# Mutating a minibinder against an archaeal SRPBCC protein

A tryptophan in a loop near the C-terminus is the most distinctive residue of this binding site. It belongs to the target, an archaeal SRPBCC family protein, which also presents loop aspartates and a helix rich in leucine and lysine.

Target sequence: MQRYEKKIKIESSPEKIYNIVLDDFNTPKWNPTVSAVIETENNKIQLDTDLGGFTITNTETDENKSVIWRMEESDLESIEYILTPKTKATEVTICIEFDNKKLLKLLKKTANLCLTGLKNYIEFIEKGGDPELYNKWDLLVTP

Starting binder, 86 residues: MESEEERRRRDRRKRREITKELLAELLAEEFGEDKDEIERLLDEGKDSPRALRKLRLLEERFRASGGSIPLVEGAAAYFREYLPED

Structure prediction before any mutation:
Amino acid sequence: MQRYEKKIKIESSPEKIYNIVLDDFNTPKWNPTVSAVIETENNKIQLDTDLGGFTITNTETDENKSVIWRMEESDLESIEYILTPKTKATEVTICIEFDNKKLLKLLKKTANLCLTGLKNYIEFIEKGGDPELYNKWDLLVTP
Amino acid sequence: MESEEERRRRDRRKRREITKELLAELLAEEFGEDKDEIERLLDEGKDSPRALRKLRLLEERFRASGGSIPLVEGAAAYFREYLPED
Repeated sequence: MQRYEKKIKIESSPEKIYNIVLDDFNTPKWNPTVSAVIETENNKIQLDTDLGGFTITNTETDENKSVIWRMEESDLESIEYILTPKTKATEVTICIEFDNKKLLKLLKKTANLCLTGLKNYIEFIEKGGDPELYNKWDLLVTP
Repeated sequence: MESEEERRRRDRRKRREITKELLAELLAEEFGEDKDEIERLLDEGKDSPRALRKLRLLEERFRASGGSIPLVEGAAAYFREYLPED
């Protein structure tokens, strides 16, 4: 079992961030690594990502503090967002648990994309941006 | 003013650059290859028969490697962005 954590500061409240992160089907709007979220025939949620398709078996929440998605038969065991209040911001920690240590460098890059995407989206909204007009690619820096 | 079609093309280019970086990292870690060399092959793409042959060999090795089902499917999606169908 391997674990990777990365932190970012987002200028918004834990409540706003929690509600956006919890909204599974809205993920493709802000997360550059997720292209689709669908409900399977067993009423499970599948994420279509740059790392492949992941089926969520369980979602655990602590309101305004954390969300954990646990995966079915996957290279990823779990993805967690932890929200820690700070002065005029929230420290958002992504924690990824996985078995294959060869994935570490890839997951570092993916985690950074997820956190940067989340920050860009939430701060766009905080500055009065219209979510319907948001383009997740506009603010991403490409190599 | 950027048209909707121009915006979609720009978005696809950014997605391809991100996909390139992630695929190169995956293949470098899986096969012990040089990440920069893989990125160079992906940049040359269909315009270089040599690069295309090497990328198809890497795809075949990856499919044969017995990775998890999600990882194999993810890699296949990456290769579709860079390889023409046969």

All structures and binding effects here are inferred by computation, not observed. Each trial mutates the current lead, initially the starting binder, and is compared with it.

## Trial 1: L23V

Problem: What does L23V, a shorter side chain in helix 1, do?

Solution: Predicted affinity is essentially unchanged. Neither residue steadily contacts the target. Binder R15 and T19 gain polar contacts with target D50, without evident benefit.

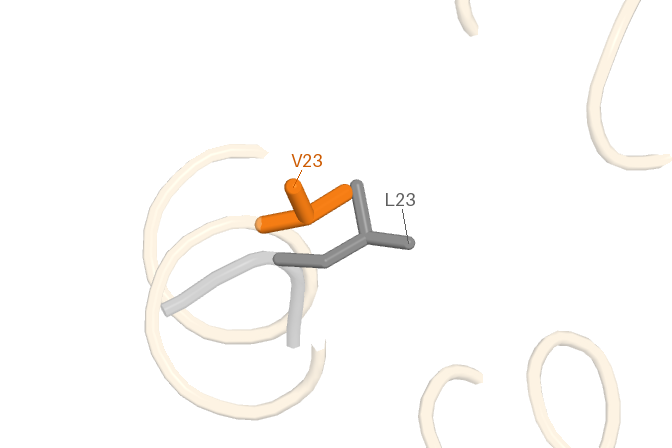
L23V, with no target residue near enough to draw; close-ups show old side chains gray, new ones orange and target residues blue. Only one of the repeated predictions is pictured each time, with dashes for its possible hydrogen bonds; only those that persist from model to model count as bonds in the text.

## Trial 2: P70S and F79M

Problem: How do P70S and F79M fare together in helix 4?

Solution: The pair scores level with the current lead. Proline's packing against target F54 gives way to serine grazing target L51, while binder position 79 has no lasting contact either way.

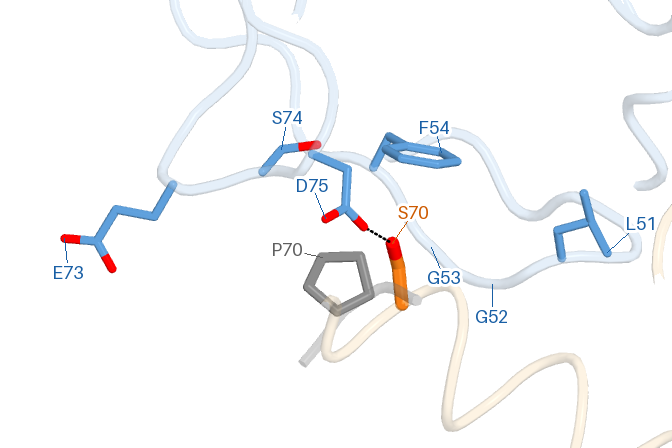
P70S beside target L51, F54 and D75.

## Trial 3: R7Y and R10K

Problem: What follows from R7Y and R10K in helix 1?

Solution: The variant is less likely to bind, by the model, and cannot be placed reliably. Binder R7 only brushes target N135, whereas R10 forms a salt bridge with target D138. Disturbing that bridge may matter, but neither mutation is tested alone.

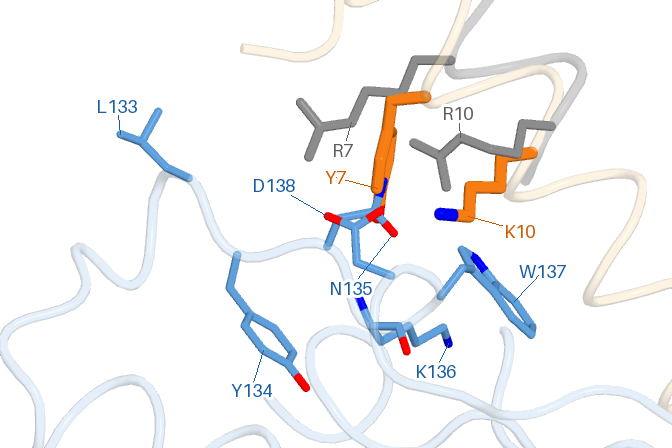
R7Y and R10K overlaid on the earlier pose, near target N135, W137 and D138.

## Trial 4: P70S

Problem: What does P70S do alone?

Solution: The modelled interface is about as good as before. Serine lightly touches target F54 and its neighbours, suggesting that proline's packing there is dispensable.

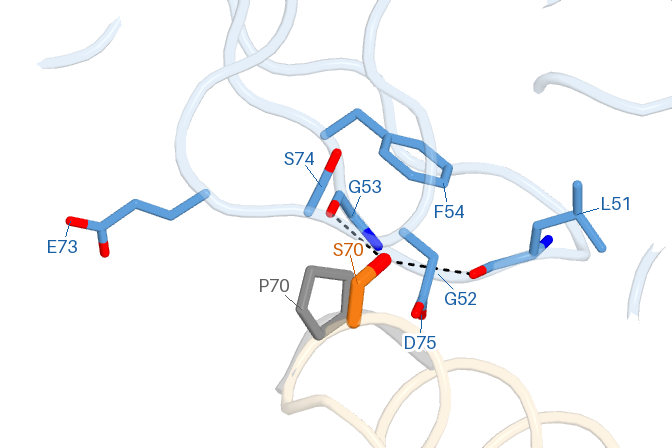
P70S near target L51, F54, S74 and D75.

## Trial 5: R15V and E21W

Problem: How does helix 1 respond to the hydrophobic mutations R15V and E21W?

Solution: Predicted affinity holds steady, although the binder shifts. Valine retains arginine's packing against target W137 and adds target T33, S35 and D50. Tryptophan still meets target K109, but loses glutamate's salt bridge to it and contact with target P143. Gains and losses may cancel.

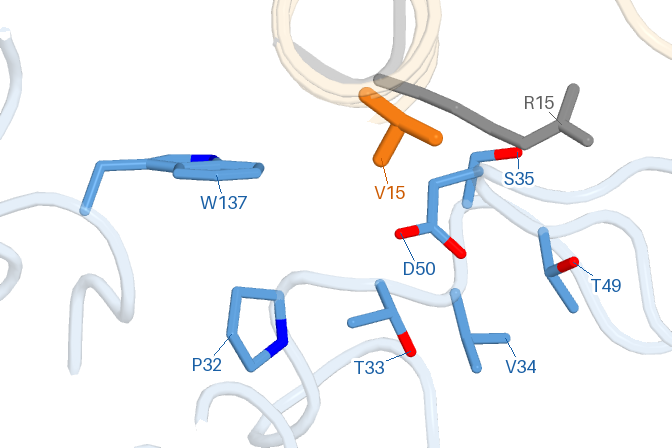
R15V, with the old binder overlaid on the new pose, near target T33, S35, D50 and W137.

## Trial 6: P70S and D86P

Problem: What if P70S accompanies D86P at the binder's C-terminus?

Solution: The variant scores about the same. Serine trades packing against target F54 for a hydrogen bond to target D75. Neither terminal residue engages the target steadily.

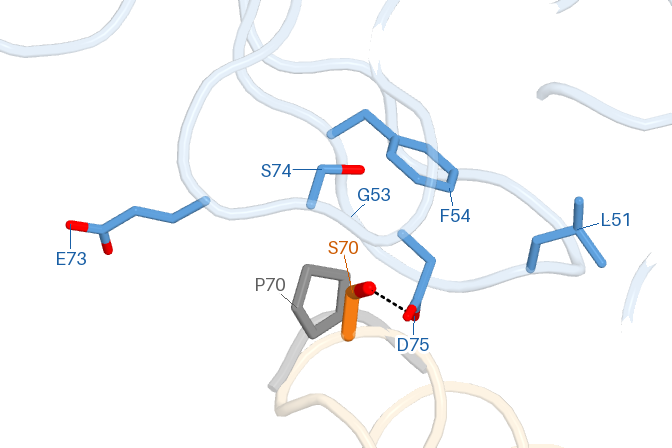
P70S alongside target F54 and D75.

## Trial 7: K14N

Problem: What is the effect of K14N in helix 1?

Solution: Predicted affinity decreases, and the binder's placement becomes uncertain. Lysine lies against target W137 and T142 and hydrogen-bonds to the backbone of target W137 and D138. Asparagine is probably too short to do both.

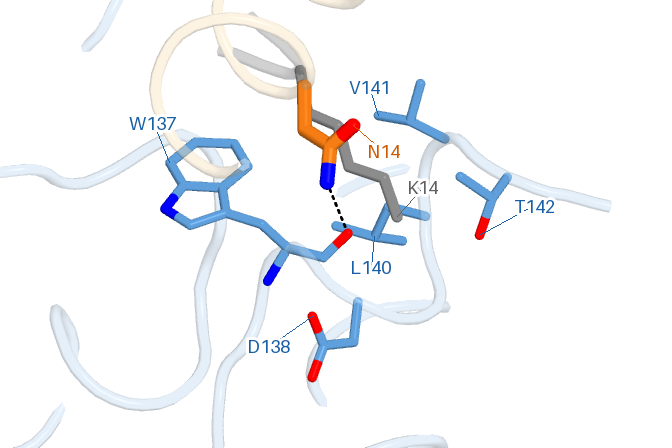
K14N near target W137, D138 and T142.

## Trial 8: E25N

Problem: How does E25N, removing a charge from helix 1, compare?

Solution: The modelled interaction gets weaker. Glutamate spans target K105, L106 and K109, while asparagine reaches only K109. Length and negative charge both plausibly suit this lysine-rich surface.

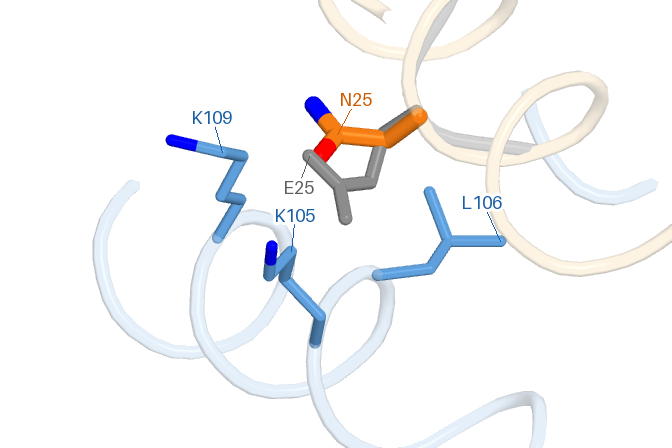
E25N beside target K105, L106 and K109.

## Trial 9: E29Y

Problem: What does E29Y do further along helix 1?

Solution: The modelled interface deteriorates. Tyrosine rests against target K102, giving up glutamate's packing and salt bridge with target K105. The lost charge may outweigh salt bridges gained elsewhere. The starting binder remains the current lead.

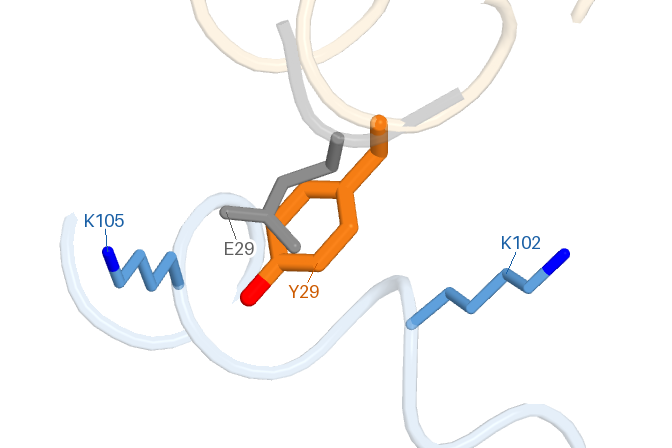
E29Y with target K102 and K105.

## Trial 10: E39R

Problem: What comes of E39R, a charge reversal in helix 2?

Solution: Predicted affinity increases greatly, and this becomes the current lead. Glutamate has no steady contact, and arginine only grazes target P143. Meanwhile, target D50 gains a salt bridge with binder R15 and loses packing with binder L22. Positive charge may suit the target's C-terminal end, but these contacts hardly explain so large a gain.

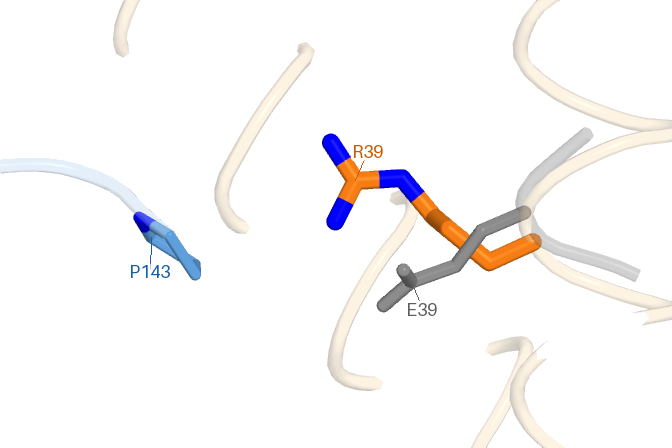
E39R near target P143.

## Trial 11: L23V and E81R

Problem: How does L23V fare alongside E81R in helix 4?

Solution: The pair scores above the current lead, and both are kept. Valine, like leucine, skims target L51, and binder position 81 makes no steady contact. Binder K14 gains a hydrogen bond to the target's D138 backbone, E30 a salt bridge with target K102, and I69 packing against target L103. L23V alone is neutral in the starting binder, but the changed background leaves the credit unresolved.

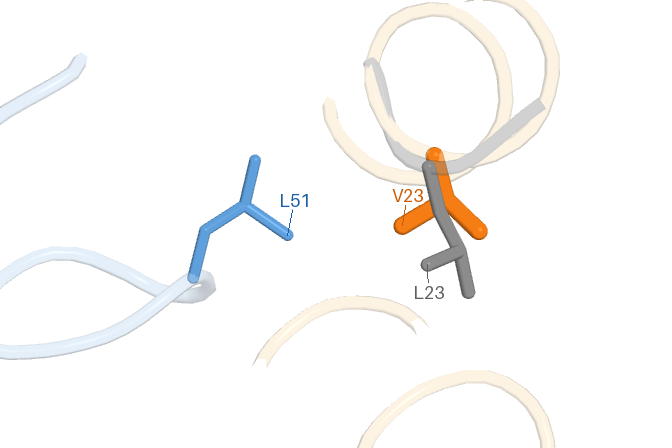
L23V beside target L51.

## Trial 12: F79M

Problem: What does F79M do by itself in helix 4?

Solution: The modelled interface improves, so F79M is carried forward. Neither residue holds a target contact, but binder R39 gains a hydrogen bond to the backbone of target P143. The effect seems indirect and may depend on context, since F79M with P70S is neutral in trial 2.

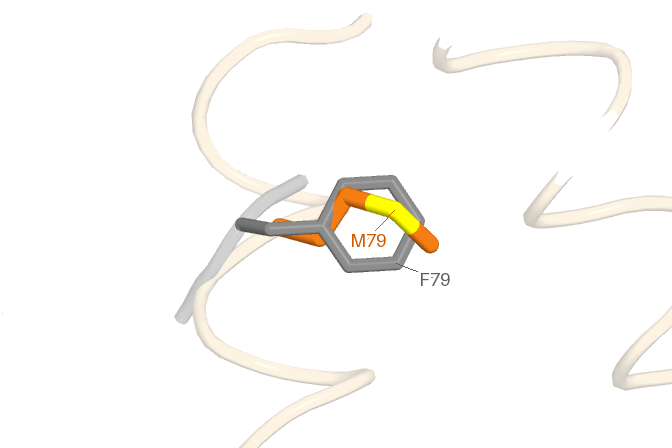
F79M, with no target residue close enough to show.

## Trial 13: T19R

Problem: What happens when T19R adds a charge to helix 1?

Solution: The variant scores below the current lead. Arginine keeps threonine's packing against target D50 and replaces its hydrogen bond with a salt bridge. However, binder K14 and R39 lose hydrogen bonds to the backbone of target D138 and P143, respectively. The longer side chain may unsettle the fit.

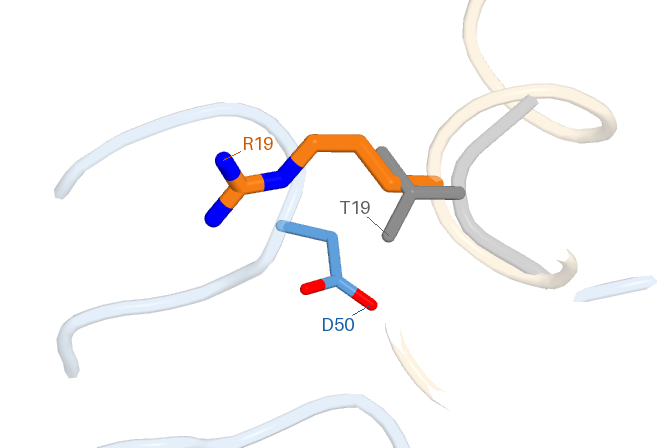
T19R next to target D50.

## Trial 14: D11F and L83F

Problem: How do D11F in helix 1 and L83F in a loop compare?

Solution: Binding is far less likely, by the model, and no dependable pose emerges. Aspartate hydrogen-bonds to target N135 and lies against target W137, despite the like charge of nearby target D138. Binder L83 has no steady contact, so D11F is the likelier cause, though it is not isolated.

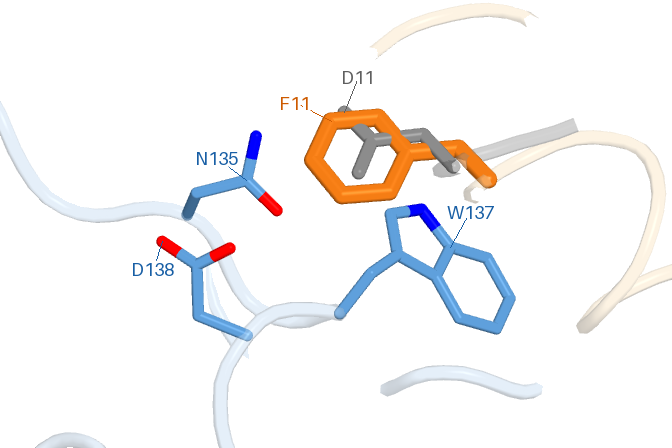
D11F near target N135, W137 and D138.

## Trial 15: R15Y

Problem: What does R15Y, an aromatic mutation in helix 1, do?

Solution: Predicted affinity decreases sharply, leaving the pose unresolved. Arginine now both packs against target W137 and forms a salt bridge with target D50. Tyrosine lacks the charge, and its ring may fit poorly.

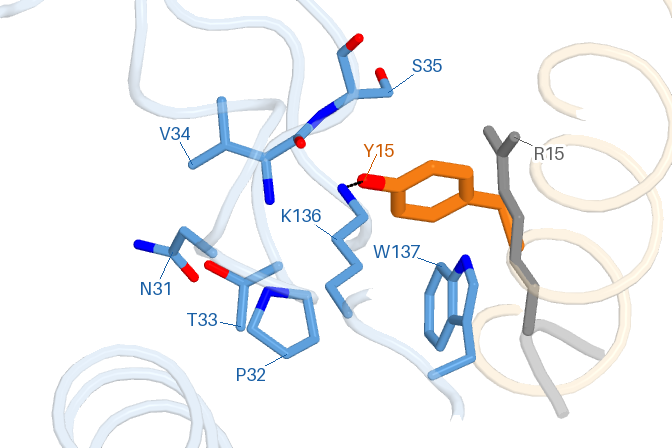
R15Y near target P32, S35 and W137.

## Trial 16: R15M

Problem: What about R15M, with its flexible side chain?

Solution: The modelled interaction gets much weaker. Methionine packs widely, including against target T33, D50 and W137, but cannot form arginine's salt bridge. The binder shifts, and its R10 loses the bridge to target D138. R15V with E21W may be tolerated because the starting binder has no bridge to target D50 to lose.

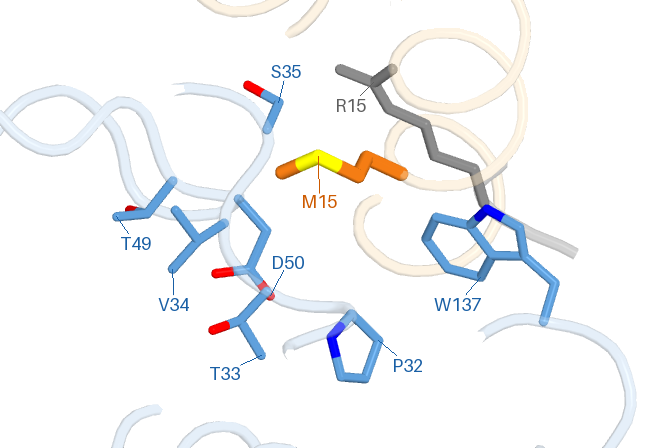
R15M among target T33, S35, D50 and W137.

## Trial 17: G67E and A76L

Problem: What results from G67E in a loop and A76L in helix 4?

Solution: Predicted affinity barely moves, and neither is kept. Both original residues lack steady contacts, as does leucine, while glutamate merely brushes target K102.

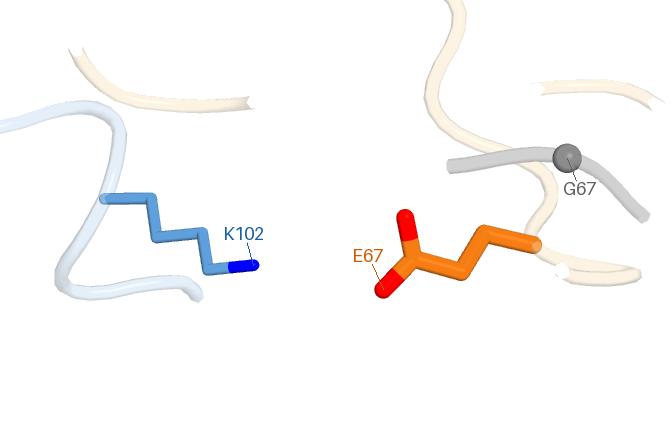
G67E near target K102, with the old binder overlaid on the new pose.

## What this target wants from a binder

The overall best design, from trial 12, carries L23V, E39R, F79M and E81R. It scores far above the start, with a confidently predicted interface.

Final sequence: MESEEERRRRDRRKRREITKELVAELLAEEFGEDKDEIRRLLDEGKDSPRALRKLRLLEERFRASGGSIPLVEGAAAYMRRYLPED

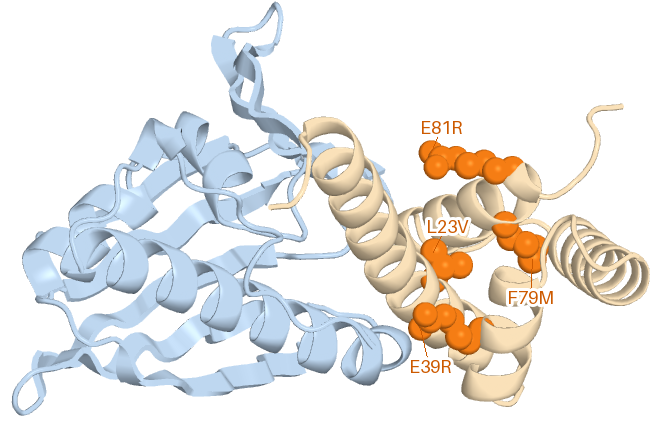
The final complex, with the target pale blue, the binder pale orange and side chains differing from the start as orange spheres.

The predictions favor an interface carried by binder helix 1. Around target W137, they favor small, polar D11 and long, positive K14 and R15, with binder R15 and R10 pairing with target D50 and D138. Binder T19 supplies a compact hydrogen-bonding group. Hydrophobic binder residues I18, L22, L26, I69 and L71 cover target leucines, while glutamates at binder positions 21, 25, 29 and 30 face target lysines.

Beyond this core, the predictions favor binder R39 and, in this background, M79 and the V23 and R81 pair. They argue against shortening binder K14 or E25, making E29 aromatic, putting arginine at position 19, or removing R15's charge once it pairs with target D50.